The target is a Knr4/Smi1-like domain-containing protein from Flavobacteriaceae.

Target sequence: MRIKAINKGDYAKTLSFQEFLGFKLPNDYFNFLVDNDGATIDEGYFYVKGLEDYILLEIFYGIEKCIKIHKEFKDDLPAESLIIGRDFGGGMILLVTVENDDFSKGIYYYDHSHFFEASNSENNTYFICNTFNEFIDILRDTILG

Starting antibody Fv, with heavy (HC) and light (LC) chains each numbered sequentially: VH: QVQLQESGPGLVKPSETLSLTCTVSGFSVSRSNWHWVRQAPGKGLEWLGVINGDGNTIYNTPFTSRLTISVDTSKNQFSLKLSSVTAADTAVYYCARTKRIYLLHWGQGTLVTVSS VL: EIVLTQSPDFQSVTPKEKVTITCRASQSVYGVLHWYQQKPDQSPKLLIKFAVILQSGIPSRFSGSGSGTDFTLTINSLEAEDAATYYCQQSLKYPITFGQGTKLEIK

Backbone model:
Amino acid sequence: MRIKAINKGDYAKTLSFQEFLGFKLPNDYFNFLVDNDGATIDEGYFYVKGLEDYILLEIFYGIEKCIKIHKEFKDDLPAESLIIGRDFGGGMILLVTVENDDFSKGIYYYDHSHFFEASNSENNTYFICNTFNEFIDILRDTILG
Amino acid sequence: QVQLQESGPGLVKPSETLSLTCTVSGFSVSRSNWHWVRQAPGKGLEWLGVINGDGNTIYNTPFTSRLTISVDTSKNQFSLKLSSVTAADTAVYYCARTKRIYLLHWGQGTLVTVSS
Amino acid sequence: EIVLTQSPDFQSVTPKEKVTITCRASQSVYGVLHWYQQKPDQSPKLLIKFAVILQSGIPSRFSGSGSGTDFTLTINSLEAEDAATYYCQQSLKYPITFGQGTKLEIK
């Protein structure tokens, strides 16, 4: 398995993180955080259809970093969503926890800084998959080289 | 489409300041990271430094006392000044743009010769 | 700073042969390593990004592999136009560094 925890997780710490957010985390991501308070993934490549390009994941944030990033970005994000990681190129991984008119639940690539030419202030968020565990499967199953 | 073009004097006397400008078209200089890279004749590529759209710079260690990179948003340009040059500074100078963290767009390069 | 060491410095090659060029980093750069081609009197051109991703418009005979400290650029069936100098470059940490280059010439 290519996933490496930065720190052991903690059920109580993860529960407190939910209270900070003010909304529930999906069970798969919650359980991931209980085991992994931050993680790296060796060769974590994934394809982004809307960008027609591959991205290399750098890190899934631990809870402290998630909180710091959430405070910085929450006003720019969909309701009941959070940033959970980043790629080496400076894009972000967005988890949308509830469905609304603009977003289905799932994992998105968030090109906040508009590094890709396709991105602009109206179109900078690209759907990847439906669940966190599906995203983990994509990272494990995307073999390049 | 993004295009970069270096300009400046091709000959500079020792101890003087080498000054180059990179003119950017097809993209705002304020919205990316802009690099200078040089290559001495017959030698490899040497990274000099980077400037972001806000004017923050990072220089390669050997150049920290001699190098200034700046941006002029009104002209959509960024520039390089290298003071106290010697013959060792003779090189082709390239400007380049990072797309994310790799150098996708390069200028054509301009040869600067340091000679008496 | 992260030192990149390429091997070989120079290689004389025959068309249609498979060519490999290696790049070794002094510390892990994960997958944040890129390959450039530079033909005589031209600017460098990006071939491979993030170790393994072929840049748009680059022929499929080029491929990259590796992660961590050891990386390889492969040209599966060399063409005459591939005579050039090849550089690896890491951008994990400043200062950005290049390998010393590998020059390929046609026999």
């Amino acid at each position: 398995m290519r996933i490496k925890a930065i720190n052991k997780g903690d059920y109580a710490k993860t529960l407190s993180f939910q209270e900070f957010l003010g909304f529930k985390l999906p069970n798969d991501y919650f359980n991931f955080l209980v085991d992994n308070d931050g993680a790296t993934i060796d060769e974590g490549y994934f394809y982004v259809k809307g960008l027609e390009d591959y991205i290399l994941l750098e890190i899934f944030y631990g809870i402290e970093k998630c909180i710091k990033i959430h405070k910085e970005f929450k006003d720019d994000l969909p309701a009941e969503s959070l940033i959970i990681g980043r790629d080496f190129g400076g894009g972000m991984i967005l988890l949308v926890t509830v469905e609304n008119d603009d977003f289905s639940k799932g994992i998105y690539y968030y090109d906040h800084s508009h590094f890709f030419e396709a991105s602009n202030s109206e179109n900078n968020t690209y759907f990847i998959c439906n669940t966190f565990n599906e995203f983990i499967d994509i990272l494990r199953d995307t073999i390049l080289g | 489409q993004v295009q970069l073009q270096e300009s400046g004097p091709g000959l500079v006397k020792p101890s003087e300041t080498l000054s180059l400008t990179c003119t950017v078209s097809g993209f705002s200089v304020s919205r990316s990271n802009w690099h200078w890279v040089r290559q001495a004749p017959g030698k490899g590529l040497e990274w000099l430094g980077v400037i972001n759209g806000d004017g923050n710079t990072i220089y390669n260690t050997p150049f920290t006392s001699r190098l200034t990179i700046s941006v002029d948003t009104s002209k959509n340009q960024f520039s390089l000044k290298l003071s106290s040059v010697t013959a060792a500074d003779t090189a082709v100078y390239y400007c380049a743009r990072t797309k994310r963290i790799y150098l996708l767009h390069w200028g054509q390069g301009t040869l600067v010769t340091v000679s008496s | 700073e992260i030192v990149l060491t390429q091997s070989p410095d120079f290689q004389s090659v025959t068309p249609k042969e498979k060519v490999t060029i290696t790049c070794r980093a002094s510390q892990s750069v994960y997958g944040v390593l890129h390959w450039y081609q530079q033909k005589p009197d031209q600017s460098p051109k990006l071939l491979i990004k993030f170790a393994v991703i072929l840049q748009s418009g680059i022929p499929s005979r080029f491929s990259g592999s590796g992660s961590g400290t050891d990386f390889t650029l492969t040209i599966n069936s060399l063409e005459a136009e591939d005579a050039a100098t090849y550089y690896c470059q890491q951008s994990l940490k400043y200062p950005i560094t290049f390998g010393q280059g590998t020059k390929l010439e046609i026999k």

All structures and binding outcomes here are computed predictions, and none has been checked by experiment.

The first candidate, LC Ala51Arg in CDR-L2, makes the modelled interaction much weaker. The alanine only grazes target Tyr45, and with arginine there the antibody cannot be placed reliably on the target. A long, charged side chain may simply not fit. The starting design remains the incumbent.

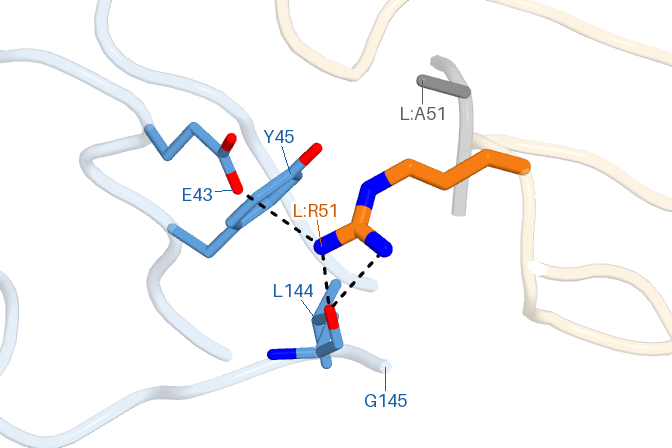
LC Ala51Arg beside target Glu43, Tyr45, Leu144 and Gly145, with the old side chain in gray, the new one in orange and the target's residues in blue. Each close-up shows one of several predicted models, with close polar atoms joined by dashes; only those that persist from model to model count as bonds in the text.

With HC Lys99Arg in CDR-H3, the modelled interaction gets stronger. Lysine rests against target Phe116; arginine keeps that contact and adds a salt bridge to target Glu117. Since the charge is unchanged, the gain probably comes from the reach and broader hydrogen-bonding surface of the guanidinium group. This candidate becomes the incumbent.

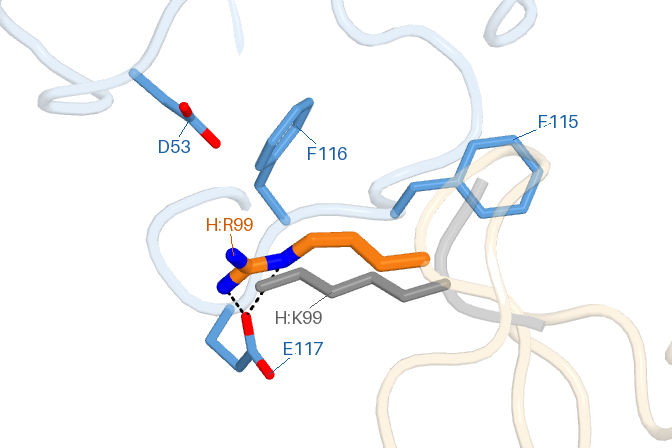
HC Lys99Arg with target Asp53, Phe115, Phe116 and Glu117.

HC Arg97Gly/Arg100Gln, also in CDR-H3, greatly weakens the predicted interaction. In the incumbent, HC Arg97 hydrogen-bonds to the backbone of target Phe115 and pairs with target Glu117, while HC Arg100 forms a salt bridge with target Asp87 and lies against Gly89, Phe115 and Phe116. The candidate yields no dependable complex and is dropped. Losing these contacts is a likely cause, though the cost cannot be divided between the mutations.

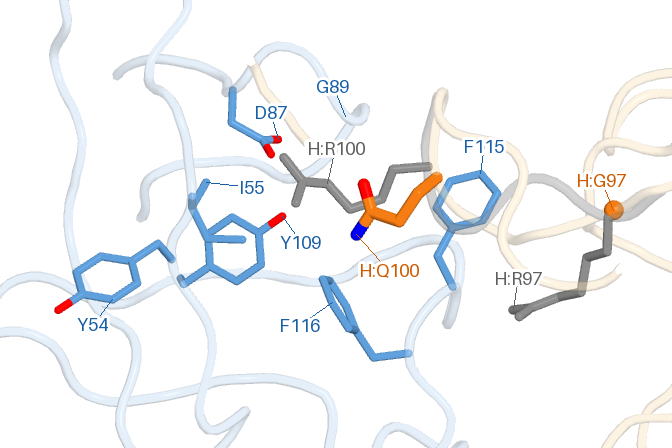
HC Arg97Gly/Arg100Gln overlaid on the incumbent's pose, near target Asp87, Gly89, Tyr109, Phe115 and Phe116.

HC Arg99Lys/Arg100Gly leaves the modelled interaction far weaker, and the incumbent stands. No trustworthy binding arrangement emerges. The first mutation undoes the earlier gain at target Glu117, and the second removes the side chain that spans target Asp87, Phe115 and Phe116. Because the starting design docks with HC Lys99, the glycine is the likelier culprit, although it is not tested alone.

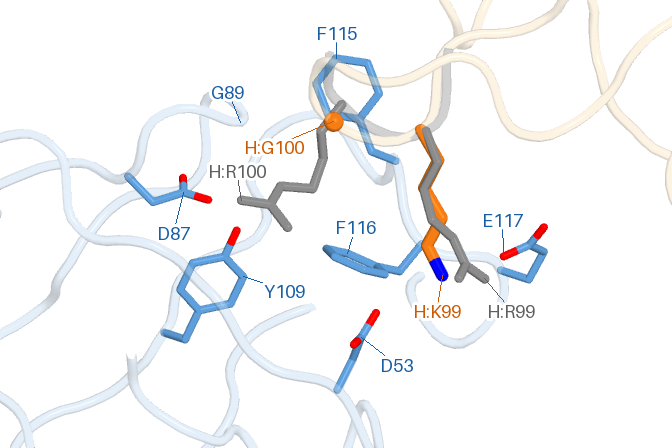
HC Arg99Lys/Arg100Gly superimposed on the incumbent's pose, with target Asp87, Phe115, Phe116 and Glu117.

Under LC Gly31Pro in CDR-L1, the predicted interaction weakens sharply. The glycine lightly brushes target Tyr45 and Leu56, whereas the proline variant has no convincing placement. Proline adds bulk and restricts the backbone, and either could disturb a loop lying so close to the target. The glycine stays.

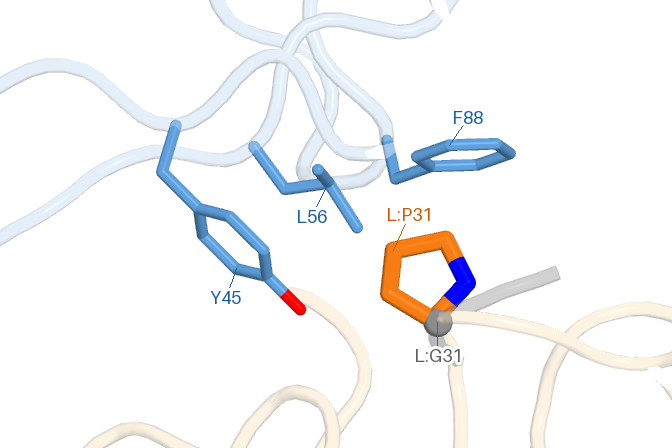
LC Gly31Pro mapped onto the incumbent's pose, next to target Tyr45, Leu56 and Phe88.

HC Thr98Gly in CDR-H3 leaves the modelled interaction essentially unchanged. Neither residue makes a lasting contact with the target, which suggests that this side chain matters little even though its neighbours engage. The mutation is not carried forward.

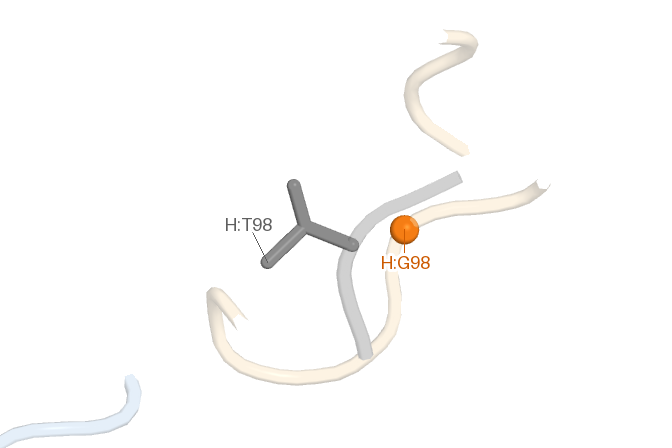
HC Thr98Gly, with no target residue near enough to be drawn.

LC Lys49Ala, a framework mutation, gives a weaker modelled interaction. Lysine forms a salt bridge with target Asp53, while alanine is out of steady contact. HC Tyr102 picks up a hydrogen bond to the same aspartate, but this apparently does not make up for the lost charge pair. The incumbent keeps its lysine.

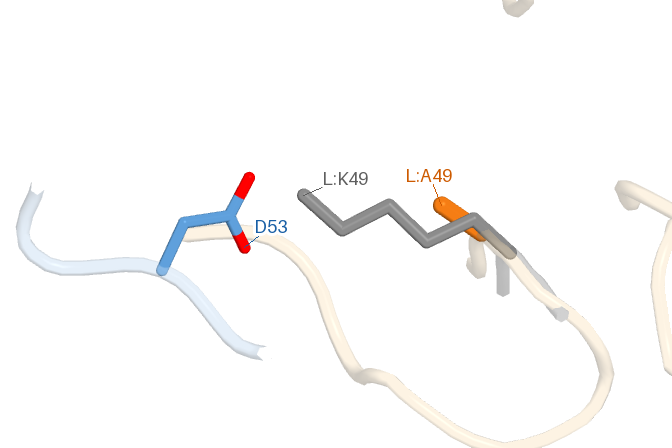
LC Lys49Ala and target Asp53.

Combining HC Asn56Ser/LC Val52Lys strengthens the predicted interaction. HC position 56, in CDR-H2, has no persistent target contact before or after. In CDR-L2, the valine sits against target Tyr45, Leu144 and Gly145. Lysine preserves that packing and adds a salt bridge to target Glu43 and a hydrogen bond to the backbone of target Leu144. Its hydrocarbon stem and charged tip seem well matched to a nonpolar patch with an acidic edge. The contacts thus point to the lysine, without a candidate that isolates it. Both mutations enter the incumbent.

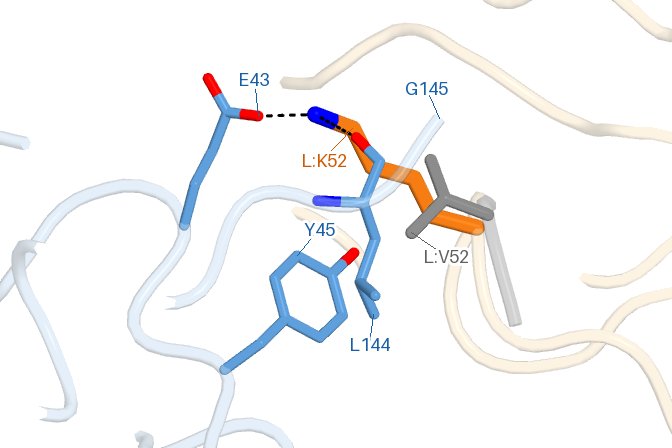
LC Val52Lys among target Glu43, Tyr45, Leu144 and Gly145.

With HC Arg100Glu/LC Tyr30Arg, the modelled interaction grows stronger, and the pair is carried forward. In CDR-L1, LC Arg30 leans on target Phe88 as the tyrosine does, and adds a hydrogen bond to the backbone of target Glu58. HC Glu100 retains the arginine's packing against target Gly89, Phe115 and Phe116 and its hydrogen bond to target Tyr109, but replaces the salt bridge to target Asp87 with a close approach of like charges. Elsewhere, HC Arg97 gains a hydrogen bond to the backbone of target Phe115 relative to the incumbent. The added bonds may outweigh the repulsion, but the contacts do not show that glutamate itself helps.

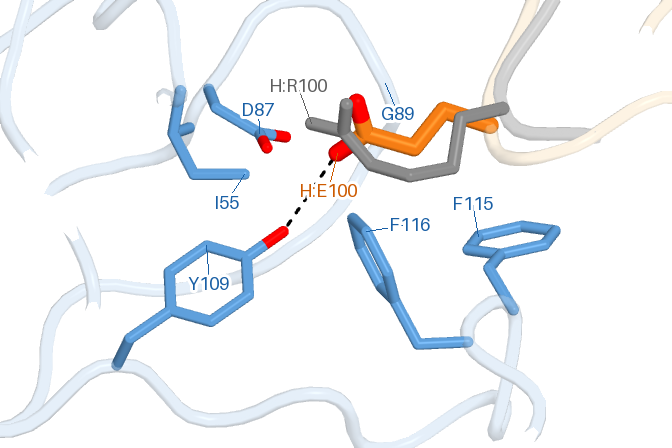
HC Arg100Glu with target Asp87, Gly89, Tyr109, Phe115 and Phe116.

HC Phe27Arg/LC Lys52Phe produces a far weaker predicted interaction and is set aside. HC Phe27, in CDR-H1, lies against target Glu117 in the incumbent, and LC Lys52 pairs with target Glu43. Phenylalanine cannot supply that salt bridge, but the candidate's pose is too uncertain to reveal which mutation does more harm.

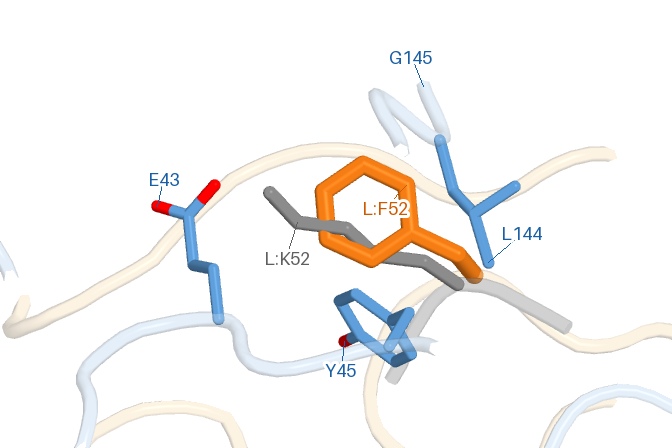
LC Lys52Phe near target Glu43, Tyr45, Leu144 and Gly145.

For HC Ile101Tyr/LC Arg30Ser, the modelled interaction is much weaker. In CDR-H3, isoleucine touches target Phe88 and Gly89, whereas tyrosine keeps only Phe88. The serine, probably too short, loses the arginine's contacts with target Glu58 and Phe88. HC Arg99 gains packing against target Phe115 but loses a salt bridge that the incumbent makes to target Asp53, and HC Phe27 and Arg97 give up their contacts with target Glu117. These scattered changes suggest a shift across the interface. Neither mutation is kept.

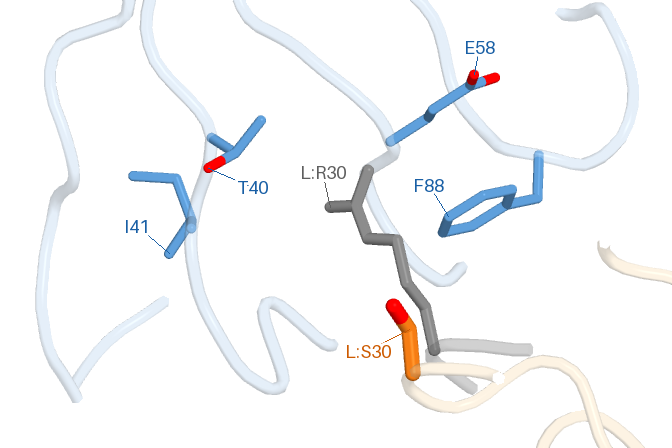
LC Arg30Ser with target Thr40, Ile41, Glu58 and Phe88.

HC Glu100Gly/LC Arg30Tyr weakens the computed interaction severely, so the incumbent holds. Glycine only skims target Gly89 and Phe115, giving up the glutamate's contacts with target Phe116 and Tyr109. Tyrosine still meets target Phe88 but lacks the bond to Glu58. HC Arg99 also loses its salt bridges to target Asp53 and Glu117, and LC Phe50 leaves target Phe88. Since earlier incumbents tolerate LC Tyr30, the missing side chain at HC position 100 plausibly explains much of the drop.

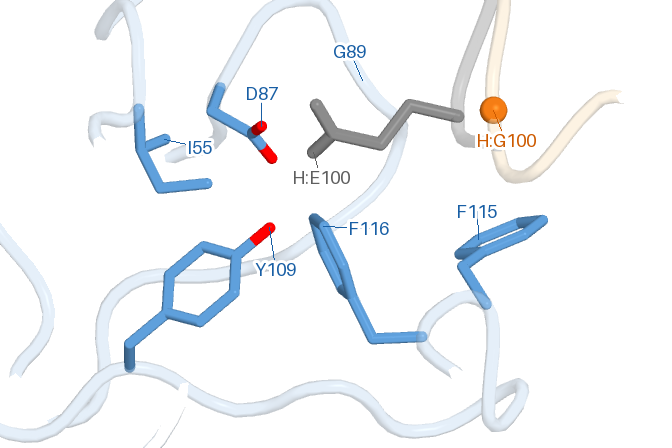
HC Glu100Gly beside target Asp87, Gly89, Tyr109, Phe115 and Phe116.

A much weaker modelled interaction follows from HC Glu100Tyr/LC Lys52Tyr. HC Tyr100 keeps the local packing and hydrogen-bonds to target Asp87 instead of Tyr109. LC Tyr52 covers the same patch as lysine but merely rests against target Glu43, with no salt bridge. HC Arg99 loses its charge pairs with target Asp53 and Glu117, and HC Phe27 also parts from that glutamate. Relief of the repulsion, plus new contacts from HC Arg99 to the target Phe115 backbone and from LC Ile53 to target Leu144, appears insufficient to compensate. The candidate is discarded.

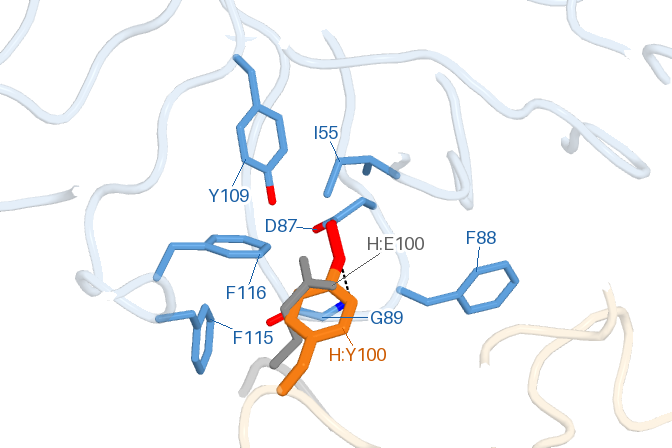
HC Glu100Tyr amid target Asp87, Phe88, Gly89, Tyr109, Phe115 and Phe116.

With HC Asn33Gly/LC Lys52Leu, the predicted interaction becomes far weaker, and the incumbent is retained. The CDR-H1 asparagine has only a glancing contact with target Phe115, which glycine loses. Leucine preserves the packing against target Tyr45, Leu144 and Gly145 but cannot pair with Glu43. Valine lacks that salt bridge in earlier incumbents too, so the contacts do not fully explain so large a drop; added loop flexibility from the glycine may contribute.

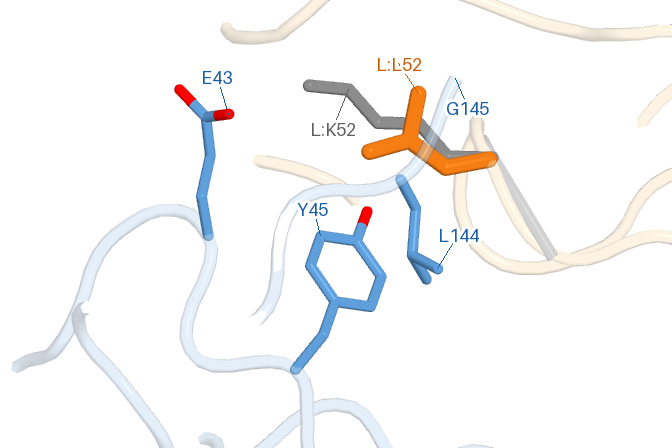
LC Lys52Leu with target Glu43, Tyr45, Leu144 and Gly145.

The best design overall carries HC Asn56Ser/Lys99Arg/Arg100Glu and LC Tyr30Arg/Val52Lys. Its modelled interaction is much stronger than that of the starting design, and its interface is predicted with confidence.

Final sequence: VH: QVQLQESGPGLVKPSETLSLTCTVSGFSVSRSNWHWVRQAPGKGLEWLGVINGDGSTIYNTPFTSRLTISVDTSKNQFSLKLSSVTAADTAVYYCARTREIYLLHWGQGTLVTVSS VL: EIVLTQSPDFQSVTPKEKVTITCRASQSVRGVLHWYQQKPDQSPKLLIKFAKILQSGIPSRFSGSGSGTDFTLTINSLEAEDAATYYCQQSLKYPITFGQGTKLEIK

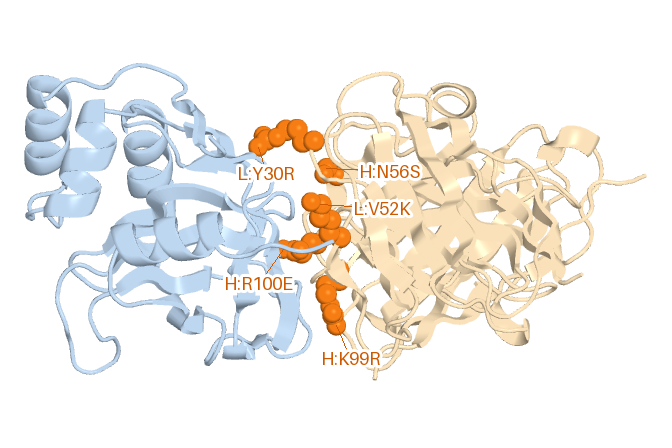
The whole final complex, with the target in pale blue, the binder in pale orange and the side chains that differ from the start as orange spheres.

Against this target, the predictions favor long, positively charged side chains facing target Glu117, Asp53 and Glu43: arginine at HC 97 and 99, and lysine at LC 49 and 52. Single mutations support this at HC 99 and LC 49, while the other evidence comes from pairs. Target Phe88 is covered by nonpolar HC Ile101 and LC Val32, Phe50 and Leu92, together with LC Arg30, which also reaches the backbone of target Glu58. HC 100 appears to need a side chain that lies along target Gly89, Phe115 and Phe116 and bonds to Tyr109, as both arginine and glutamate can.

The predictions disfavor arginine at LC 51, proline at LC 31 and alanine at LC 49. With less certainty, because the mutations come paired, they also argue against glycine at HC 100, shortening HC Arg97 or LC Arg30, and replacing LC Lys52 with an uncharged side chain.